Designing a minibinder for a Robiginitalea 5-formyltetrahydrofolate cyclo-ligase

The target is 5-formyltetrahydrofolate cyclo-ligase from Robiginitalea.

Target sequence: MLKNELRLNFLQLRQNLADTTYQAASKAIAERVFHLPVSGKTRFHLFLPIRSKKEIDTAYLQAELRKRGKEIVIPRVVGKGELKHYLTTPETRFITSPWGIPEPEGAEEVPPESLDVVFIPLLAFDAGGHRVGYGGGYYDRFLQHCREDALRIGLSFFGPVPAIEDLHDGDLQMHYAVTPETIYEF

Starting binder: SFLKNKELFDEAMEIIKNMPPIKSKEDIKEAKEIFFKLGKKYGLSDKEADQFYELMELFLIPR

In silico complex, binder last:
């Protein structure tokens, strides 16, 4: 299937999740992440969810990371296809964007090269570890600046498709994808 | 439904790809009009064009 077909299909599938299933699946993903080789890692990059669009509720994963003493870096959009990354603490203040999304205020900016683990939002992924996002290229550009040894971990409610047909050369593969039921290694 | 109109969706995604991040409520209103009119161009009813915008809204949110 082509990327746009996958975007349409998986967006609808996600929007049809019942609220109780959505919450249980988000919690199951958060628990399953710690079956990965992440215990020795320190600095984790984590997106905040757009709950009205049924993005995975990363609040469960954030809580587990803080409980384990991990550093949590949250992205902020600062330009077309451009992210900046902010080290957060429990005291970090957030402001609400025009979309209703929290963004960190007054937090320390950190370089992408300082990240040990990156959690990647996606709509779909394939058996080869390629992903389909929202089409803005934000993570593709961001990941190019990360260390080669930083773990790239996709979070998904759904299992992989066999293959994405219209892959772009130079897109970085994920190392793992975590669903509520399974860890996929690529 | 408009989900079978691949040409409409592909054109919408191309427009989003070339847009700057939307930072104000005024920018959101302008974007809503753009995608409503695009839906009308492809023959959607007013209700369908509103539903089309609601679907496309996720791709407008900077991520």
């Amino acid at each position: 299937m082509l990327k746009n077909e996958l975007r349409l299909n998986f967006l609808q599938l996600r929007q049809n999740l019942a609220d109780t299933t959505y919450q249980a699946a988000s919690k199951a993903i958060a628990e399953r992440v710690f079956h990965l080789p992440v215990s020795g890692k320190t600095r984790f990059h984590l997106f905040l969810p757009i709950r009205s669009k049924k993005e995975i509720d990363t609040a469960y994963l954030q809580a587990e990371l803080r409980k384990r003493g991990k550093e949590i870096v949250i992205p902020r959009v600062v330009g077309k296809g451009e992210l900046k990354h902010y080290l957060t603490t429990p005291e970090t203040r957030f402001i609400t964007s025009p979309w209703g999304i929290p963004e960190p205020e007054g937090a320390e900016e950190v370089p992408p090269e300082s990240l040990d683990v990156v959690f990647i939002p996606l709509l779909a992924f394939d058996a080869g570890g390629h992903r389909v996002g929202y089409g803005g290229g934000y993570y593709d550009r961001f990941l190019q600046h990360c260390r080669e040894d930083a773990l790239r971990i996709g979070l998904s409610f759904f299992g992989p498709v066999p293959a994405i047909e219209d892959l772009h050369d130079g897109d970085l593969q994920m190392h793992y994808a975590v669903t509520p039921e399974t860890i996929y290694e690529f | 439904s408009f989900l079978k109109n691949k040409e409409l969706f592909d054109e919408a995604m191309e427009i989003i790809k070339n847009m700057p991040p939307i930072k104000s409520k005024e920018d959101i209103k302008e974007a809503k009009e753009i995608f409503f009119k695009l839906g009308k161009k492809y023959g959607l009813s007013d209700k369908e064009a509103d539903q089309f915008y609601e679907l496309m809204e996720l791709f407008l949110i900077p991520r």

Every structure here is a computer model, and every binding outcome is a prediction drawn from those models, not a measurement.

What does Leu58Asp + Leu60Phe do to the binder's third helix? Leu58 rests against the target's Lys53 and Tyr134, and Leu60 against its Trp99. The design ranks about level with the starting binder, which remains the template for the next round. Asp58 forms a salt bridge with Lys53 and meets the target's Leu11 but leaves Tyr134, while Phe60 only grazes Trp99. The new charge pair may just offset the lost packing.

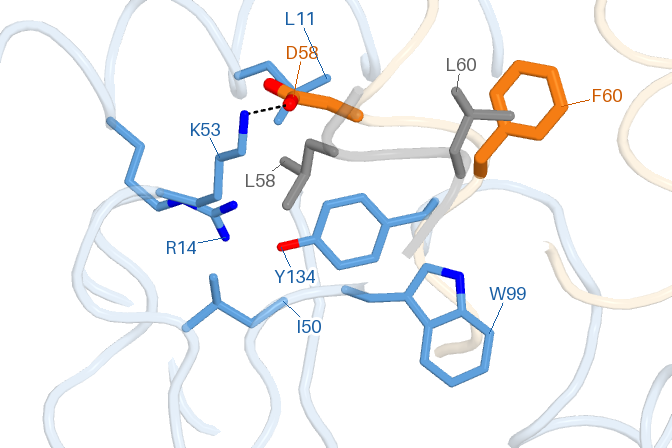
Leu58Asp + Leu60Phe near target Leu11, Lys53, Trp99 and Tyr134, with old side chains in gray, new ones in orange and target residues in blue. Each close-up shows one of several predicted models, with close polar atoms joined by dashes; some don't hold up in repeat predictions, and the text doesn't count them.

How does Glu54Asp fare, where the binder makes a backbone hydrogen bond to the target's Lys53? The modelled interaction is essentially unchanged, and the template stays. Asp54 keeps the bond, as one might expect of a contact that does not rely on side-chain length.

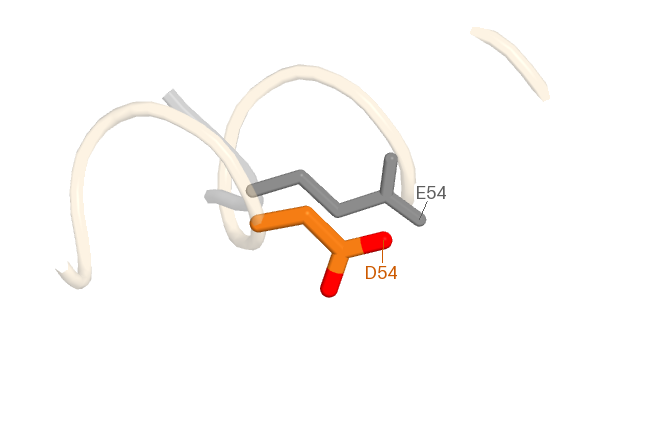
Glu54Asp, with no target residue close enough to draw.

What about Lys6Arg, in the first helix, where the lysine only brushes the target's Glu5? The design is about as likely to bind, by the model, and the substitution is dropped. Arg6 packs against Glu5 and forms a salt bridge, but competition from water often leaves such pairs worth little.

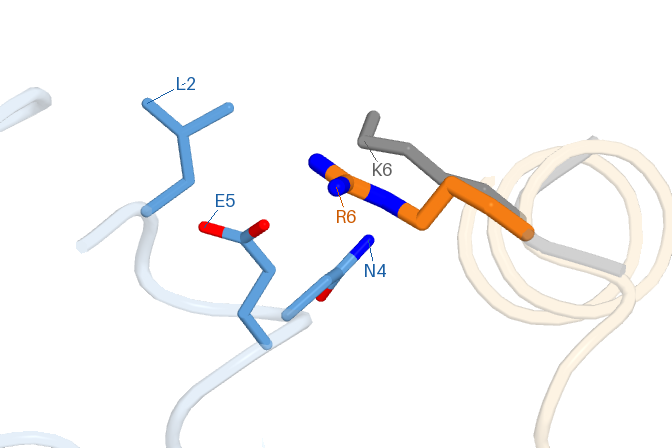
Lys6Arg beside target Leu2, Asn4 and Glu5.

What comes of changing both ends of the binder with Leu3Trp + Pro62Ile? Leu3 touches the target's Gln12, and Pro62, in the tail, sits among its Val77, Trp99 and Tyr138. This is expected to be a far weaker binder. The model cannot place it reliably, so there are no new contacts to read, and either substitution could be responsible.

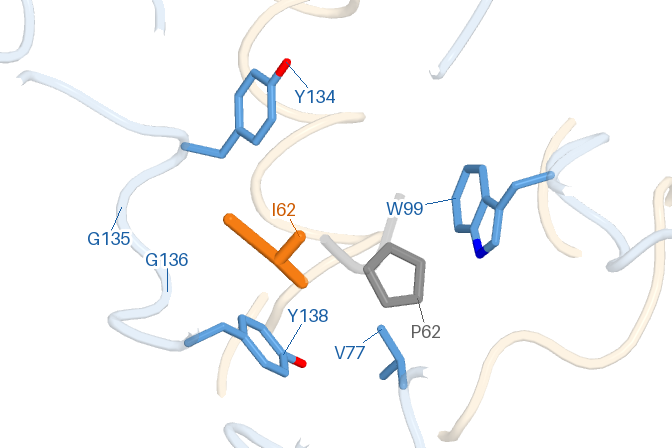
Pro62Ile with target Val77, Trp99, Tyr134 and Tyr138.

Does Asn18Arg matter, at a first-helix position that barely reaches the target's Lys80? The ranking hardly moves, and the template is unchanged. Arginine makes just as little contact, which probably explains the indifference.

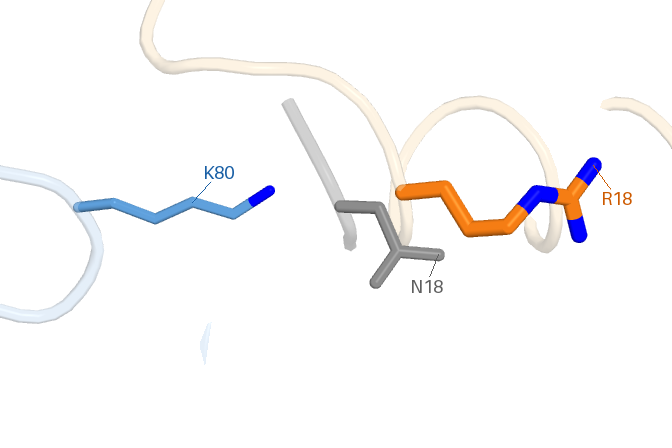
Asn18Arg near target Lys80.

What happens with Pro62Leu alone, replacing the ring that lies against the target's Val77, Trp99 and Tyr138? The design is less likely to bind, by the model, and is set aside. Again no dependable pose emerges. Leucine is hydrophobic too, so the site seems to need proline's compact shape or the restraint it places on the backbone.

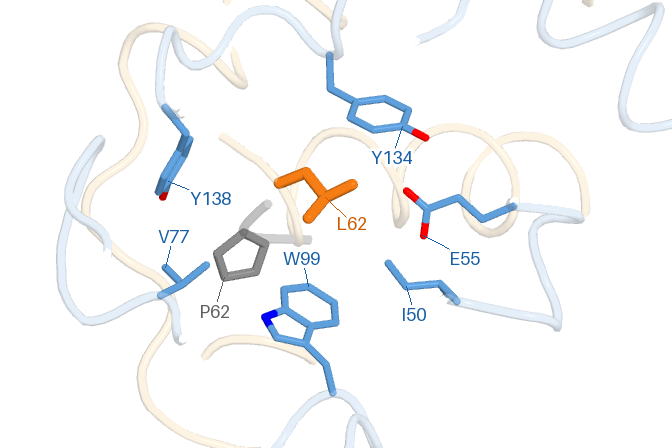
Pro62Leu among target Val77, Trp99, Tyr134 and Tyr138.

What is the effect of Asn5Asp, at a binder loop position with no lasting target contact? The modelled interaction gets much stronger, and this becomes the template. Asp5 stays off the target too. Elsewhere, the binder's Ile16 gains a backbone hydrogen bond to the target's Lys80, and the backbone bond to the target's Lys53 passes from binder Glu54 to Leu58. These shifts do not really explain the size of the gain. An aspartate just ahead of a helix can stabilize its first turn, but that is only a guess here.

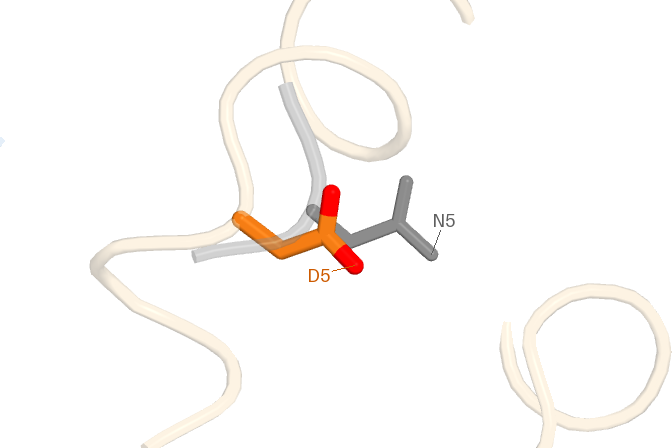
Asn5Asp, with no target residue within drawing range.

Next, what does Phe59Glu do? This third-helix ring packs against the target's Arg7, Leu11 and Tyr134. The result is expected to be a stronger binder and takes over as the template. The pose shifts, and Glu59 lies against the target's Gly135. The binder's Phe9 and Asp10 let go of the target's Asn4, while its Leu3 and Lys4 reach the target's Glu5 and Leu2. Glu59 makes no salt bridge, so removing the ring may matter more than adding the charge, by letting the binder settle differently.

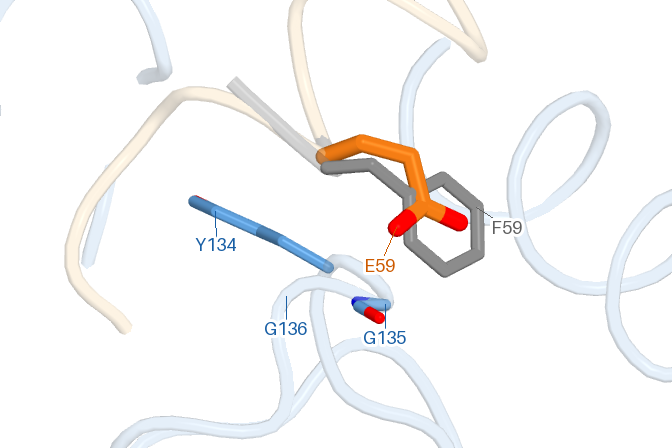
Phe59Glu beside target Tyr134, Gly135 and Gly136, with the old binder laid onto the new pose.

How does the third helix take Tyr53Glu + Glu54Leu? The binder's Tyr53 has no steady contact, and its Glu54 only skims the target's Leu8. The pair ranks higher, and both substitutions are carried forward. Glu53 still makes no steady contact, while Leu54 packs against the target's Leu11. Pairing two leucines shields greasy surface from water and is a plausible reason, though the round does not separate the two changes.

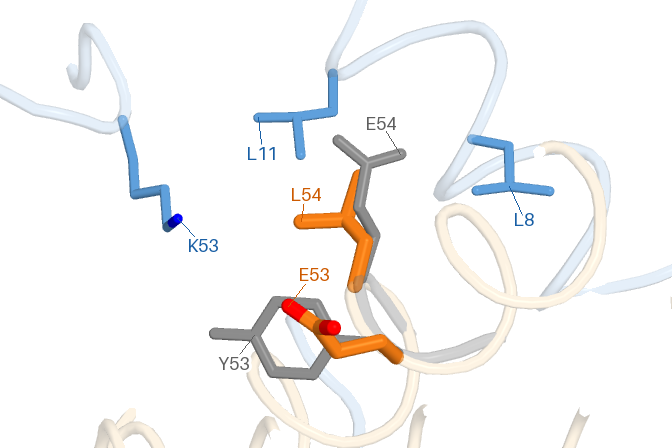
Tyr53Glu + Glu54Leu near target Leu8, Leu11 and Lys53.

And Leu54Tyr, at that same contact with the target's Leu11? The modelled interaction gets weaker, so leucine stays. Tyr54 still reaches Leu11, and the contacts offer no clear explanation. A flat ring with a polar tip may simply fit this aliphatic patch less well.

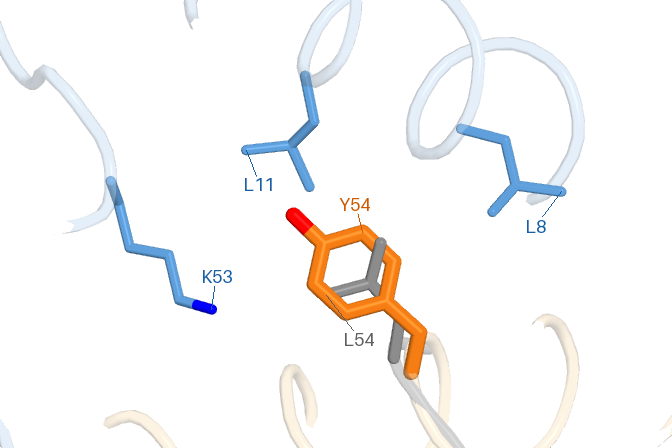
Leu54Tyr facing target Leu8, Leu11 and Lys53.

What follows from Ile16Leu + Ile28Ala? The backbone of the binder's Ile16 bonds to the target's Lys80, and Ile28, in the second helix, covers the target's Pro98 and Trp99. This design ranks lower and is not kept. Leu16 barely reaches Lys80, Ala28 loses steady contact, and the binder's Ile61 comes away from Trp99. Alanine is probably too small to cover those rings, although either substitution may contribute.

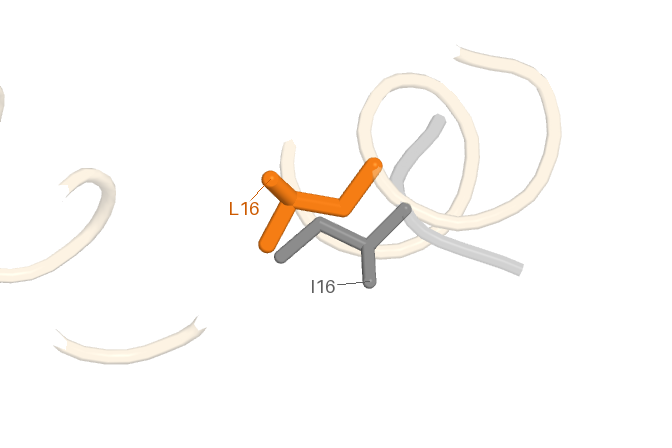
Ile16Leu, with no target residue near enough to show.

Where does Leu3Met + Glu59Lys land? The binder's Leu3 touches the target's Glu5, and its Glu59 touches Gly135. Predicted binding is about the same, and the template holds. Met3 spreads across the target's Asn4, Glu5 and Leu8. Lys59 hydrogen-bonds to the Gly135 backbone but brings a positive charge close to the target's Arg7. Gains and costs may cancel, or neither position may be very demanding.

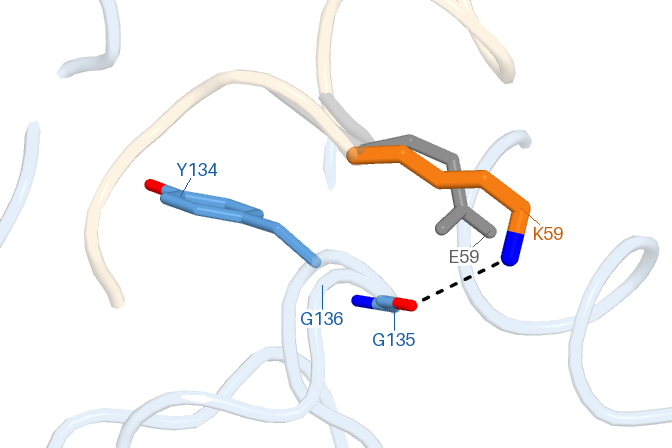
Glu59Lys next to target Tyr134, Gly135 and Gly136.

What do the two methionines of Leu55Met + Ile61Met do? The binder's Leu55 lies on the target's Asn4, Arg7 and Leu8, and Ile61 on its Lys53, Trp99 and Tyr134. The design is expected to be a weaker binder and is passed over. Met55 loses Arg7, while Met61 keeps its neighbours and adds the target's Ile50. Flexible methionines may cost more to hold in place than the branched residues they replace, but neither can be blamed individually.

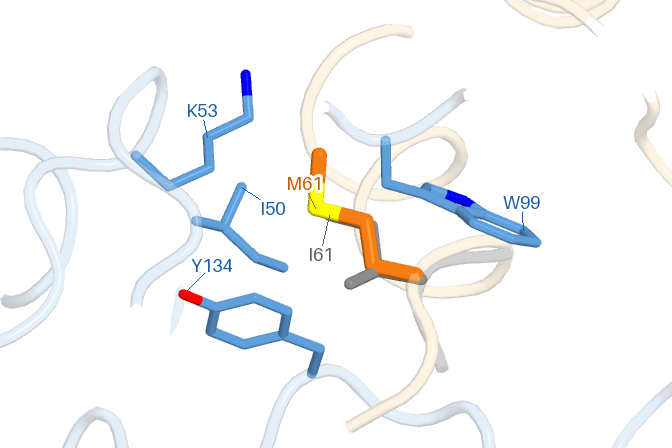
Ile61Met among target Ile50, Lys53, Trp99 and Tyr134.

How about Arg63Lys, at the binder's last residue? Arg63 packs among the target's Phe47, Ile50, Pro121 and Tyr134, bonds to the backbones of Leu48 and Tyr138, and forms a salt bridge with Glu55. The modelled interaction holds steady, and the template retains arginine. Lys63 preserves the salt bridge and the Leu48 bond, trading Phe47 and the Tyr138 bond for other nearby packing. Either long, positively charged side chain appears to serve.

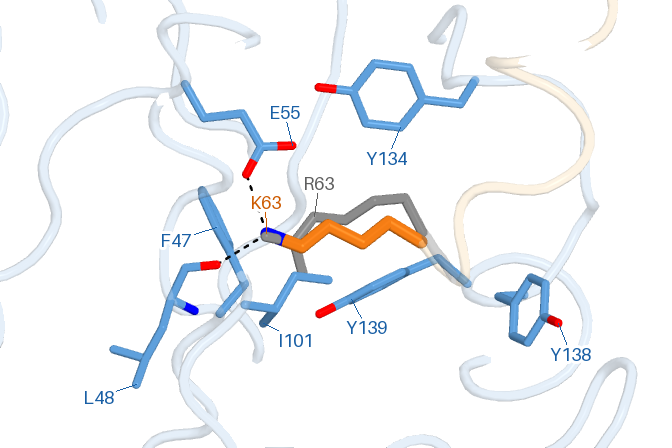
Arg63Lys with target Phe47, Leu48, Glu55 and Tyr134.

What is the result of Leu55Val + Leu58Glu? The binder's Leu55 contacts the target's Asn4, Arg7 and Leu8, and Leu58 now contacts its Leu11 and Tyr134. The design is far less likely to bind, by the model, and is discarded. Val55 loses Arg7 and Glu58 keeps the same partners, while the binder's Glu59 gains a salt bridge with Arg7. Valine is shorter and less suited to helices, and glutamate puts a charge against hydrophobic surface. Aspartate at 58 was tolerated earlier, but in a different pose and paired with the target's Lys53, so the cause remains uncertain.

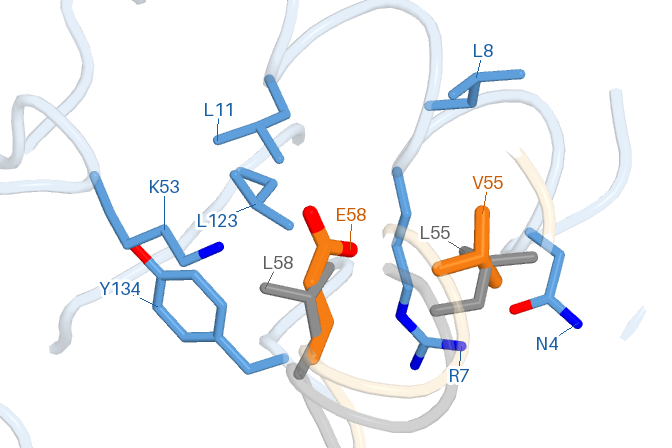
Leu55Val + Leu58Glu against target Asn4, Arg7, Leu8, Leu11 and Tyr134.

Does Glu59Leu change things at the binder's contact with the target's Gly135? It ranks about the same, and glutamate stays. Leu59 makes the same contact, supporting the idea that the earlier gain came from losing phenylalanine and did not depend on a negative charge.

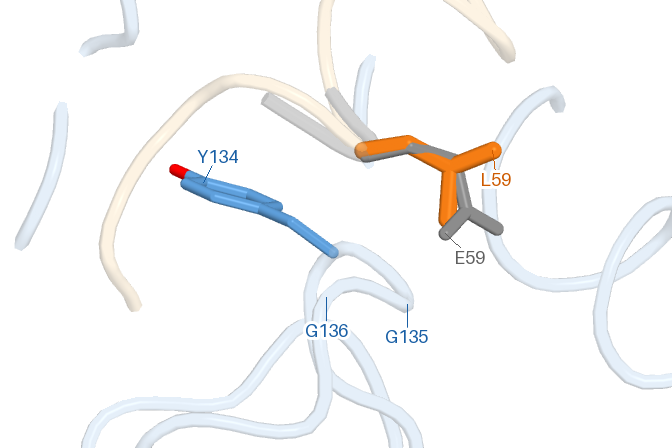
Glu59Leu by target Tyr134, Gly135 and Gly136.

What does Ile61Tyr + Pro62Phe do to the tail? The binder's Ile61 touches the target's Lys53, Trp99 and Tyr134, and Pro62 sits among its Val77, Trp99, Ile101 and Tyr138. The modelled interaction gets much weaker. Tyr61 takes over much of proline's site, Phe62 moves toward the target's Tyr134 and Gly135, and binder residues 16, 17 and 19 lose their backbone bonds to the target's Lys80. The two rings seem too bulky for the original arrangement.

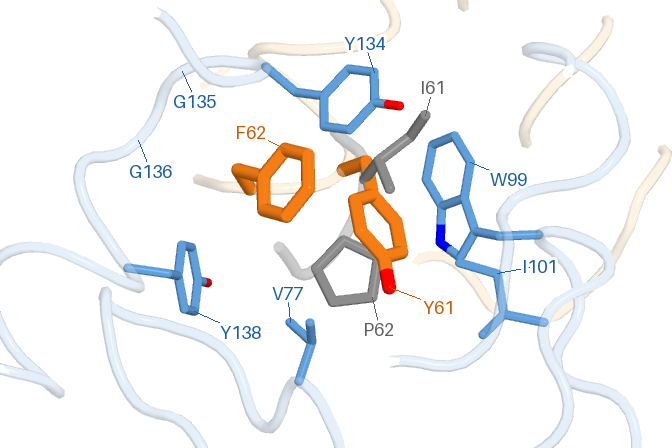
Ile61Tyr + Pro62Phe among target Val77, Trp99, Ile101, Tyr134 and Tyr138, with the old binder laid onto the new pose.

The best design overall carries Asn5Asp + Tyr53Glu + Glu54Leu + Phe59Glu. It ranks far higher than the start, and its interface is predicted with confidence.

Final binder: SFLKDKELFDEAMEIIKNMPPIKSKEDIKEAKEIFFKLGKKYGLSDKEADQFELLMELELIPR

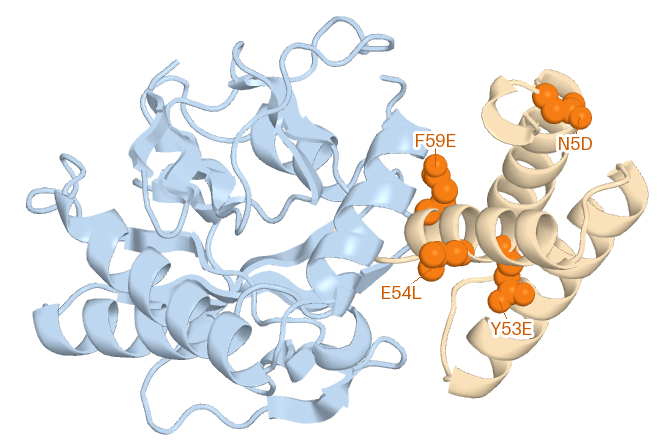
The final complex, with the target in pale blue, the binder in pale orange and side chains that differ from the start as orange spheres.

The predictions favor a binder whose tail fits closely into the target: isoleucine at 61 against Trp99 and Tyr134, proline at 62 between Val77, Trp99 and Tyr138, and arginine or lysine at 63 to pair with the target's Glu55. They favor leucines at binder positions 54, 55 and 58, covering the target's Leu8, Leu11 and Tyr134. The best model also keeps the binder's Ile28 on the target's Pro98 and Trp99, and backbone bonds from the end of the first helix to the target's Lys80, though support for these and for positions 55, 58 and 61 comes from paired substitutions. Aspartate is preferred to asparagine at binder position 5 despite making no steady contact, while 59 accepts glutamate, leucine or lysine.

The predictions argue against replacing the binder's Pro62, against tyrosine at 54 or phenylalanine at 59, and against crowding the tail with aromatic rings. An extra salt bridge is not, by itself, a sign of stronger predicted binding.